User: How can an antibody grip a surface where greasy side chains sit among charges and polar backbone, which are costly to bury without a partner? My target is large ribosomal subunit protein uL23 from Alphaproteobacteria, and my binder is an antibody Fv.

Target sequence: MKKLSAYDVIVSPVITEKATLVSEANQIIFNVAPRATKTEIKAAVEQLFKVKVTAVNTLVRKGKLKTFRGRRALQSDTKKAIVTLAEGQHIDISTGL

Starting Fv: VH: EVQLVQSGAEVKKPGASVKVSCKASGYSFTKGPFHWVRQAPGQGLEWIGGILVFNGYTFYRRKFQGRVTMTADTSTSTVYMELSSLRSEDTAVYYCAREGYETFDAFAYWGQGTLVTVSS VL: DVQVTQSPSSLSASVGDRVTITCRSSQSIDPSFPSNSLSWYLHKPGKAPQLLIYEISNRASGVPDRFSGSGSGTDFTLTISSLQPEDFATYYCQQSYGKSVTFGQGTKVEIK

The predicted pose of the binder on its target:
């Protein structure tokens, strides 16, 4: 399968004090699949939450090699997306805070 | 094989609440939003609202806002709709429906319906 | 809110007839807007509704090719090219527009 499903693209919402500040700028932050493109992220958010997205910015944190009990393992990459919604659009992340 | 199996018929008095269940199988429980649609006697289909099970995100028709609550239980693959402050005009067959995987916005799968009768 | 009006409210037809049902929406379908689409359903008494057409013109899985959908903007049509005995039912169009879903009032297709 070449294409990620919307449910595979969007992993979880990011709920932090910083995420609350960006919500005043009509932006939502998600943890997303590391291989997800900006186009896939836009489509996934629009399909899952029934909203119009105007921008997607991504941040990638590269995995690090570490050793644990004599074994070497590469930690996986992580990716966050800052998603900007069109004016008048809103996503209720059901944490209520 | 996708199936949606709803709870049985209910008889309620005005002012009470009703909670209808819809158990899903055959298709991943979190892969498509669930919706509730009703049909009163002699009337057409009326959409009530929907829920995205993935994160509990709900969206209700404005007419029902404040009277309806939709929830999901992933451990039993069951969605619920609770309608409060029942009136006689809420007498209807209530259907759960599910959007298809990759066919968003269209209701590809339907439950058998649950008759809710509101009478004094 | 989006209003969706079907025409006619009912019709009588014979097996083999071509049947056309129209659906008009107060909100134009714009494919560039997310969750802005039109679908068609068949509903018989005592049974659950059945999806026939999604995204204006795509037949759902298992739907015979005598069913077709067309249209754009605010005007949409369901066509049954050769009516069969099992097609006598009520048909509904449905528009999704963002978080809002609206059904038409229905068109009852009865045997002549």
């Amino acid at each position: 399968m070449k294409k990620l499903s919307a449910y595979d693209v969007i992993v979880s919402p990011v709920i932090t004090e910083k995420a609350t500040l960006v919500s005043e700028a009509n932006q939502i932050i998600f943890n997303v699949a590391p291989r997800a493109t900006k186009t896939e992220i836009k489509a996934a958010v629009e399909q899952l939450f029934k909203v119009k997205v105007t921008a997607v910015n991504t941040l990638v944190r590269k995995g690090k090699l570490k050793t644990f009990r004599g074994r070497r393992a590469l930690q996986s990459d992580t990716k966050k997306a800052i998603v900007t919604l069109a004016e008048g659009q809103h996503i209720d992340i059901s944490t209520g805070l | 094989e996708v199936q949606l199996v709803q709870s049985g018929a209910e008889v309620k008095k005005p002012g009470a609440s009703v909670k209808v269940s819809c158990k899903a199988s055959g298709y991943s429980f979190t892969k498509g939003p669930f919706h509730w649609v009703r049909q009163a006697p002699g009337q057409g289909l009326e959409w009530i609202g929907g829920i995205l099970v993935f994160n509990g995100y709900t969206f209700y028709r404005r007419k029902f806002q404040g009277r309806v609550t939709m929830t999901a239980d992933t451990s039993t693959s069951t969605v619920y709709m609770e309608l409060s402050s029942l009136r006689s005009e809420d007498t209807a067959v209530y259907y759960c429906a599910r959007e298809g995987y990759e066919t968003f916005d269209a209701f590809a799968y339907w439950g058998q319906g649950t008759l809710v009768t509101v009478s004094s | 809110d989006v209003q969706v009006t079907q025409s006619p409210s009912s019709l009588s037809a014979s097996v083999g007839d071509r049947v056309t049902i129209t659906c008009r929406s107060s909100q134009s379908i714009d494919p560039s807007f997310p969750s802005n689409s039109l679908s068609w359903y068949l509903h018989k008494p005592g049974k659950a509704p059945q999806l026939l057409i999604y995204e204006i013109s795509n037949r759902a899985s298992g739907v015979p090719d005598r069913f077709s959908g067309s249209g754009s903007g605010t005007d949409f049509t369901l066509t049954i090219s050769s009516l069969q005995p099992e097609d006598f039912a009520t048909y509904y169009c449905q528009q999704s527009y963002g978080k809002s879903v609206t059904f038409g009032q229905g068109t009852k297709v009865e045997i002549k």

Model: The site mixes aromatic and aliphatic residues, such as Tyr7, Leu48 and Phe49, with charged ones, such as Asp8 and Lys50. Target residues have no prefix here, while H: and L: mark the antibody's heavy and light chains, each numbered sequentially. Every structure and binding outcome here comes from computation, not measurement.

At the start, H:Lys31 pairs with Asp8, H:Glu99 and H:Asp105 pair with Lys50, and H:Leu52 rests on Phe49. Each variant is compared with the baseline, the best design so far.

User: What does H:F59Q do in CDR-H2?

Model: Predicted affinity is lower, so phenylalanine stays. H:Phe59 has no consistent target contact in this baseline, and the glutamine variant cannot be placed reliably, so the contacts leave the loss unexplained.

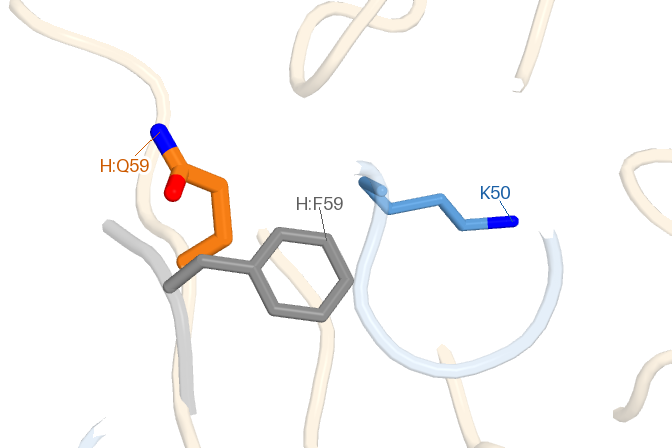
H:F59Q is shown near target Lys50, with the old side chain gray, the new one orange and the target blue. Dashes in these pictures mark polar contacts in a single prediction; the text follows the consensus of the predictions, so the two can differ.

User: And L:S32N in CDR-L1?

Model: It is predicted to be tolerated, with no gain, and the baseline stands. L:Ser32 makes a backbone hydrogen bond to Lys52, whereas asparagine only grazes that residue. This suggests the bond contributes little.

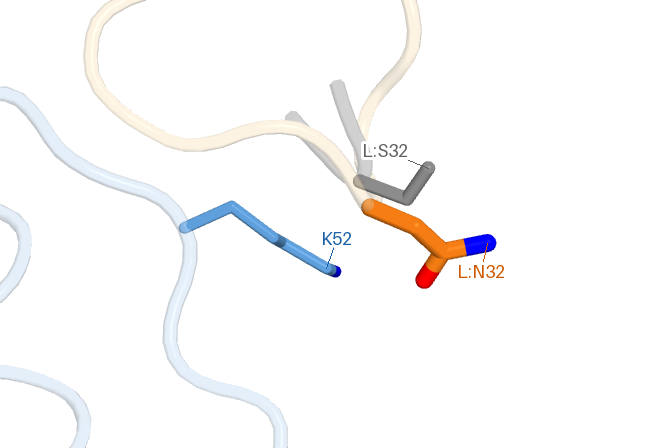
Mutation L:S32N appears beside target Lys52.

User: What about H:P33I in CDR-H1?

Model: Computed binding goes up sharply, and this becomes the baseline. Proline hardly reaches Tyr7, while isoleucine settles against Leu48. Elsewhere, H:Tyr57 gains contact with Ile91, H:Phe59 meets Lys50, and L:Ser35 hydrogen-bonds to the Glu46 backbone. The larger aliphatic side chain probably fills a hydrophobic gap and seats both chains better. Removing proline's backbone constraint may also help.

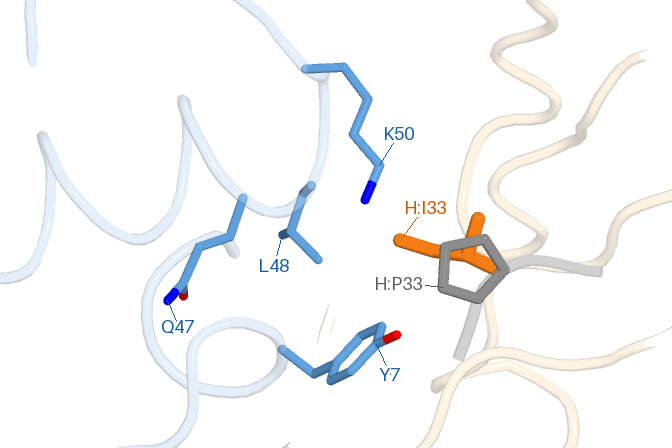
H:P33I is drawn with target Tyr7, Gln47, Leu48 and Lys50.

User: How does H:K31R fare in the same loop?

Model: It is predicted to be damaging, so lysine is kept. Arginine preserves the packing against Tyr7 and the Asp8 salt bridge, and adds a backbone hydrogen bond to Tyr7. L:Phe33 also gains Val51, but H:Phe54 loses Ile10 and L:Pro34 loses Lys52. Accommodating the bulkier cation may cost more elsewhere than it earns locally.

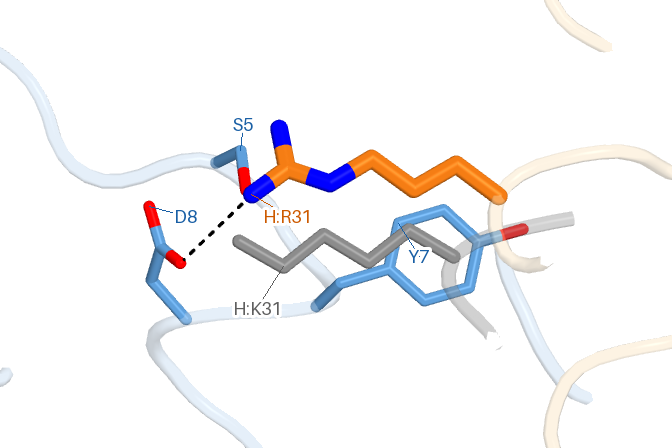
Target Ser5, Tyr7 and Asp8 accompany H:K31R.

User: What happens with H:F54Q in CDR-H2?

Model: Predicted affinity is higher, and the mutation joins H:P33I in the baseline. Phenylalanine lies against Ile10 and Phe49. Glutamine instead rests on Tyr7 and hydrogen-bonds to the backbone of Tyr7 and Ile10, while H:Leu52 also gains contact with Tyr7. An amide can satisfy backbone polar groups that a phenyl ring cannot, which plausibly explains the gain.

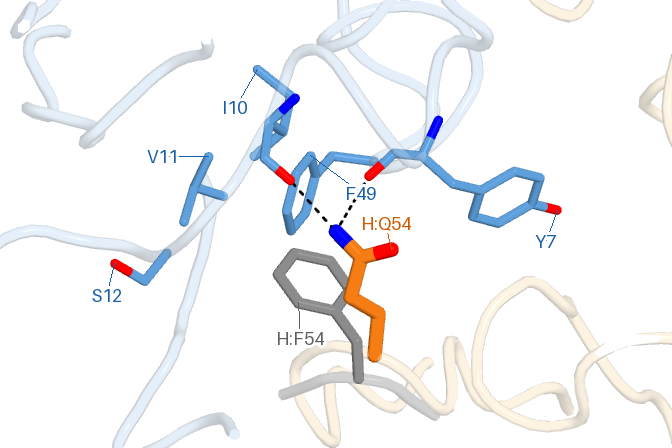
H:F54Q is seen with target Tyr7, Ile10, Val11, Ser12 and Phe49.

User: Back at heavy-chain position 59, what does H:F59I give?

Model: Computed binding is about the same, so the baseline keeps phenylalanine. H:Phe59 now leans on Lys50, and isoleucine does likewise, with H:Tyr57 picking up Ile93. Either hydrophobe can presumably cover lysine's hydrocarbon stem. Given glutamine's result on the earlier baseline, nonpolar character seems to matter more here than aromaticity.

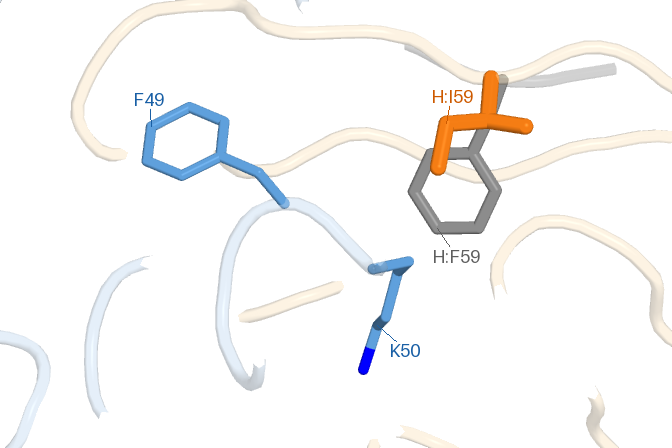
H:F59I is pictured with target Phe49 and Lys50.

User: What is the effect of H:F104H in CDR-H3?

Model: Computed binding goes down, and the mutation is dropped. H:Phe104 nestles among Ala6, Tyr7, Gln47 and Leu48, spanning two helical segments. Histidine merely brushes Gln47, and the hydrogen bonds from H:Tyr101 to Ser5 and from L:Ser35 to the Glu46 backbone disappear. The smaller, more polar ring probably fills this largely nonpolar space poorly.

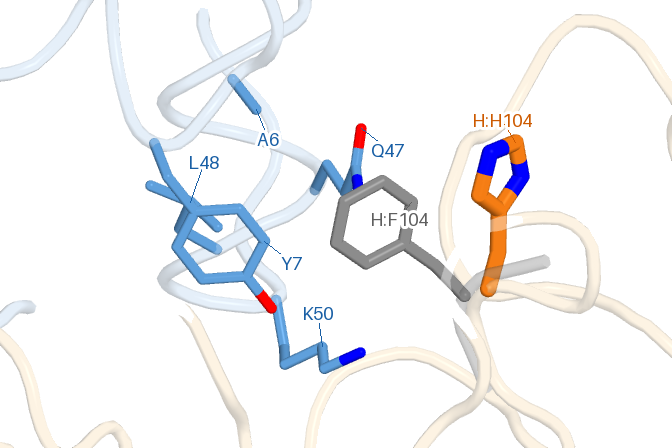
H:F104H is shown among target Ala6, Tyr7, Gln47, Leu48 and Lys50.

User: And H:T30V in CDR-H1?

Model: Predicted affinity is essentially unchanged, and threonine stays. H:Thr30 only skims Tyr7, and valine has no lasting target contact. Swapping a hydroxyl for a methyl apparently matters little at this edge of the interface.

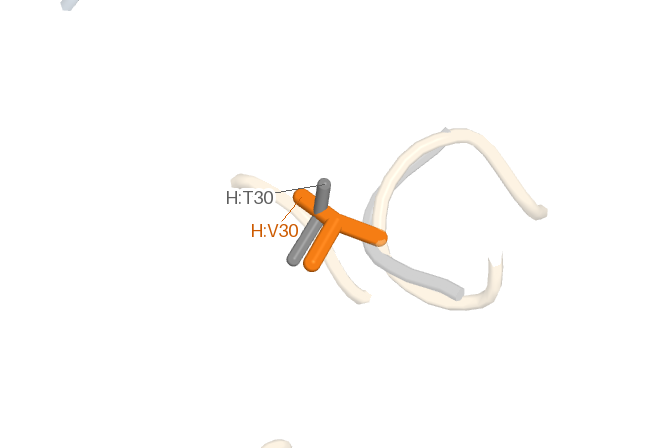
H:T30V is shown with no target residue close enough to draw.

User: How about H:Y57E in CDR-H2?

Model: It is predicted to be severely damaging and is not kept. H:Tyr57 lies across Phe49, Ile91 and Asp92, whereas glutamate holds no stable contact. H:Leu52 loses Tyr7 and Leu48, and H:Lys31 trades its Asp8 salt bridge for hydrogen bonds to the Tyr7 and Ile10 backbone. H:Ile33 gains Lys50. The likely causes are the loss of a broad packing surface and a new negative charge near Asp92, though this variant cannot separate them.

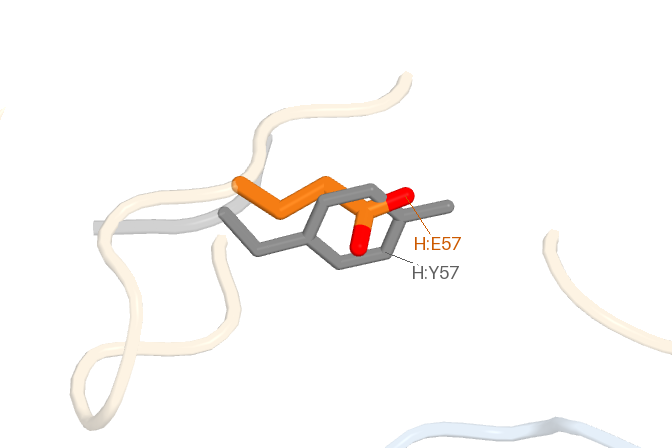
H:Y57E is shown with the old binder laid onto the new pose and no target residue near enough to draw.

User: What does the reversal H:I33P do with H:Gln54 in place?

Model: Predicted affinity is far lower, so isoleucine remains. Proline gives up Leu48 and makes only glancing contact with Lys50. H:Leu52 and H:Gln54 both stop packing against Tyr7, as does H:Tyr101 against Ser5. Seen in both directions, the exchange suggests that H:Ile33 supports contacts well beyond its own.

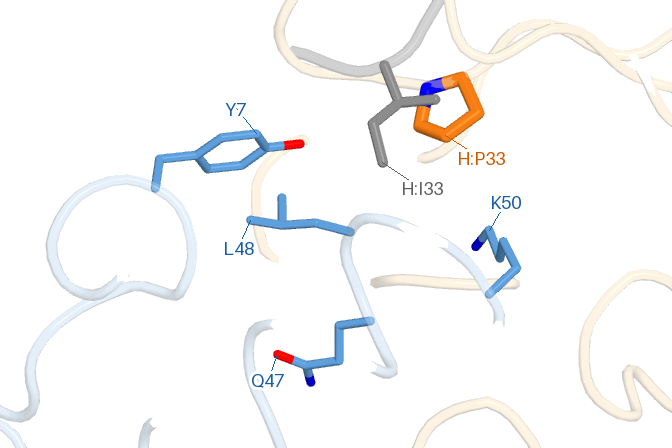
H:I33P appears with target Tyr7, Gln47, Leu48 and Lys50.

User: What comes of H:D105T in CDR-H3?

Model: Computed binding holds roughly level, leaving the baseline as it is. The aspartate's salt bridge to Lys50 gives way to a faint touch from threonine. L:Pro34 moves from Lys52 to Gln47, and L:Ser32 loses its bond to Lys52. This salt bridge appears dispensable, perhaps because H:Glu99 also pairs with Lys50.

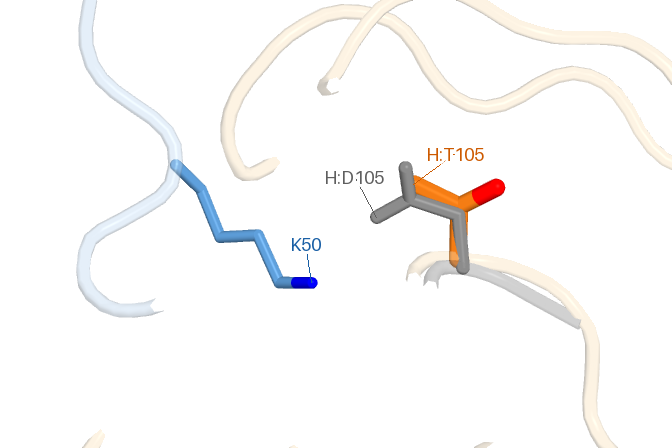
H:D105T is drawn next to target Lys50.

User: And H:Q54I in CDR-H2?

Model: Computed binding goes down, so glutamine is retained. Isoleucine cannot reproduce the amide's hydrogen bonds to the Tyr7 and Ile10 backbone, and it finds no persistent contact of its own. H:Leu52 loses Tyr7 too. With both phenylalanine and isoleucine ranking below glutamine, this spot seems to favor hydrogen bonding over hydrophobic bulk.

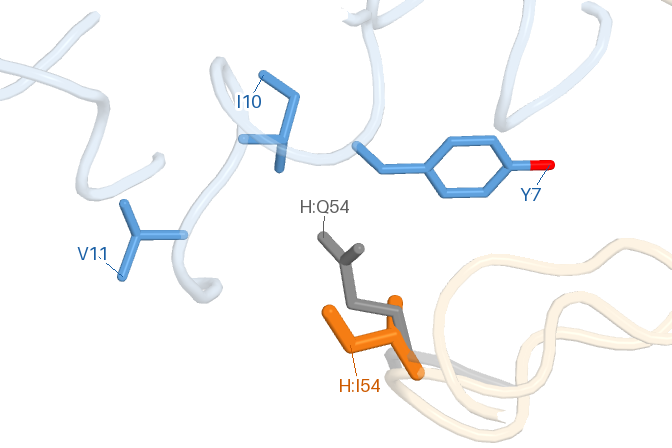
Target Tyr7, Ile10 and Val11 are shown with H:Q54I.

User: What does L:K99L do in CDR-L3?

Model: The mutation is predicted to be damaging and is set aside. Both side chains lie against Lys50, but only L:Lys99 hydrogen-bonds to the His90 backbone. H:Phe59 also loses its Lys50 contact. The antibody's lysine probably earns its place by combining a long stem for packing with a donor at its tip.

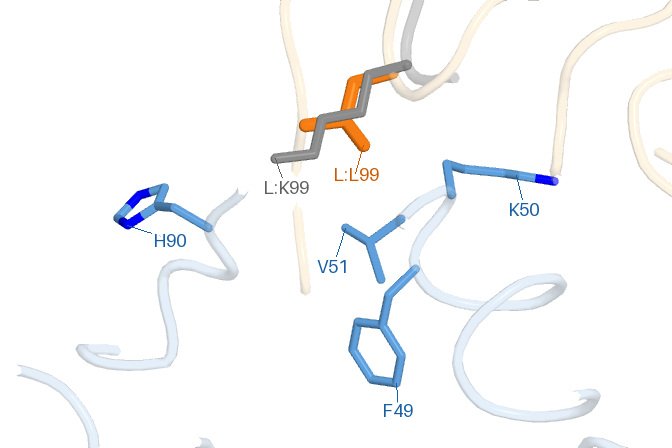
L:K99L is pictured with target Phe49, Lys50, Val51 and His90.

User: How does H:D105L compare with the baseline?

Model: Its predicted affinity is lower, and aspartate stays. Leucine replaces the Lys50 salt bridge with simple packing. Since threonine also lacks that bridge and is tolerated, the missing charge pair is an insufficient explanation. More likely, a bulky nonpolar group shields the lysine's charge from water without offering a polar partner.

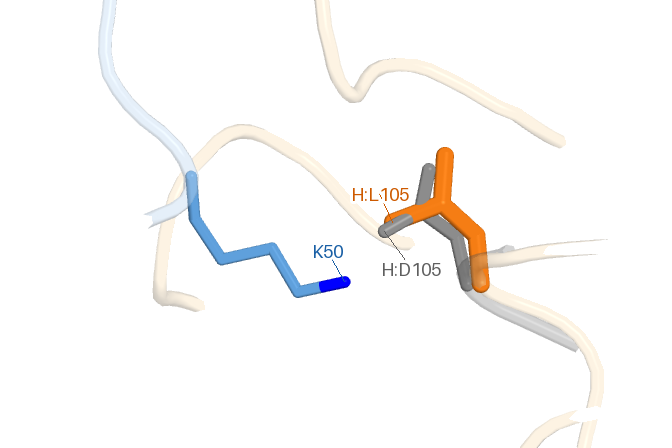
H:D105L is seen beside target Lys50.

User: What about H:Y101I in CDR-H3?

Model: It is predicted to be tolerated, but brings no advantage and is not carried forward. H:Tyr101 hydrogen-bonds to Ser5 and rests against Ser5 and Tyr7, while isoleucine keeps no regular contact. Those interactions apparently add little net stability, so visible contact alone is a poor guide to importance.

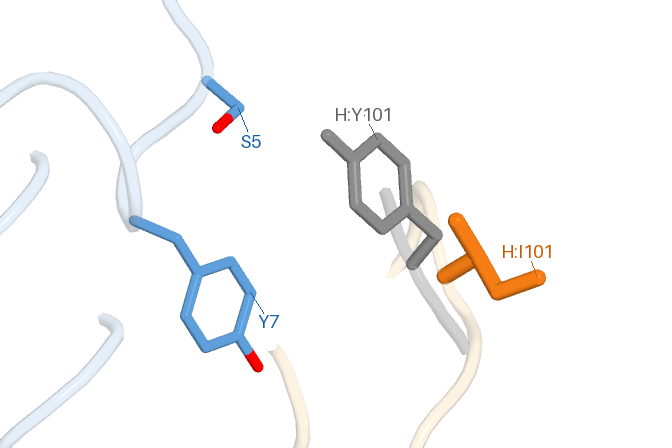
H:Y101I appears with target Ser5 and Tyr7.

User: And H:L52I in CDR-H2?

Model: Computed binding goes down steeply, so leucine stays. H:Leu52 touches Tyr7, Leu48 and Phe49, but isoleucine keeps only Phe49, and the antibody shifts on the target. H:Ile33 slides from Leu48 to Lys50, H:Lys31 loses its Asp8 salt bridge, and H:Gln54 loses its bond to the Tyr7 backbone. L:Phe33 and L:Pro34 gain Glu46 and Ala43, respectively. The two side chains are isomers, so shape is the likely cause: isoleucine branches closer to the backbone.

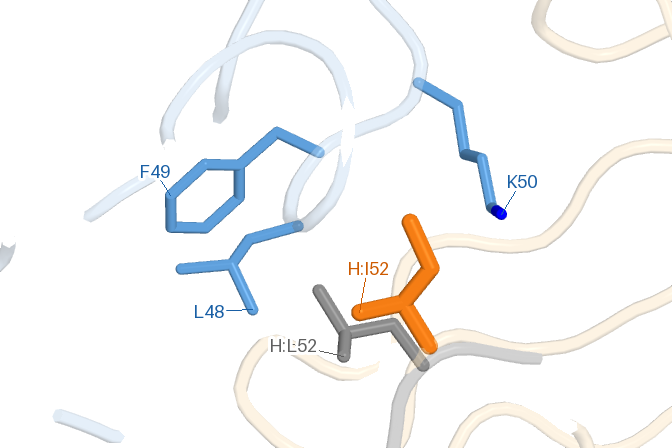
H:L52I is shown with target Leu48, Phe49 and Lys50, with the old binder laid onto the new pose.

User: Which design ranks best overall?

Model: The one carrying H:P33I and H:F54Q. Its predicted affinity is far higher than that of the starting Fv, and its interface is modelled with confidence.

Final Fv: VH: EVQLVQSGAEVKKPGASVKVSCKASGYSFTKGIFHWVRQAPGQGLEWIGGILVQNGYTFYRRKFQGRVTMTADTSTSTVYMELSSLRSEDTAVYYCAREGYETFDAFAYWGQGTLVTVSS VL: DVQVTQSPSSLSASVGDRVTITCRSSQSIDPSFPSNSLSWYLHKPGKAPQLLIYEISNRASGVPDRFSGSGSGTDFTLTISSLQPEDFATYYCQQSYGKSVTFGQGTKVEIK

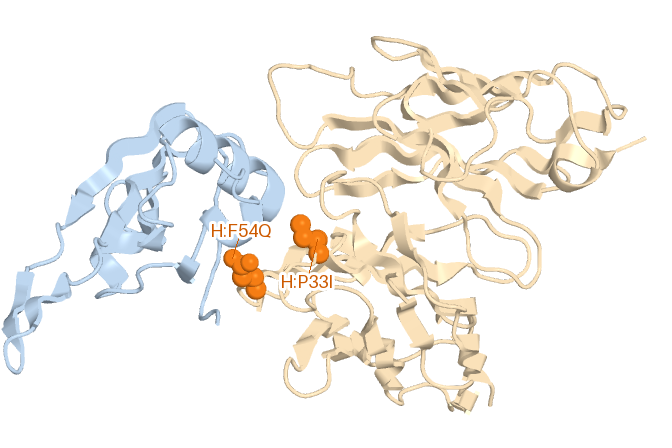
The whole final complex is shown with the target pale blue, the binder pale orange, and the side chains changed by H:P33I and H:F54Q as orange spheres.

User: So what does this target want from a binder?

Model: The predictions favor a closely fitted nonpolar core over Tyr7, Leu48 and Phe49. H:Ile33 supplies aliphatic bulk against Leu48, H:Leu52 has the shape to reach all three, and the rings of H:Phe104 and H:Tyr57 extend the coverage toward Ala6 and Ile91, respectively.

Around that core, they favor polar side chains that reach target backbone: H:Gln54 at Tyr7 and Ile10, and L:Lys99 at His90. H:Lys31 suits the spot opposite Asp8 better than arginine does. Lys50 is met by H:Glu99, untested by mutation, along with a hydrophobe at H:59 and a small polar residue at H:105. There is some latitude at H:30, H:101 and L:32, at least for the substitutions tried.

The predictions weigh most heavily against proline at H:33, isoleucine at H:52 and glutamate at H:57. They also disfavor histidine at H:104, glutamine at H:59, and hydrophobic replacements for the polar side chains at H:54, H:105 and L:99.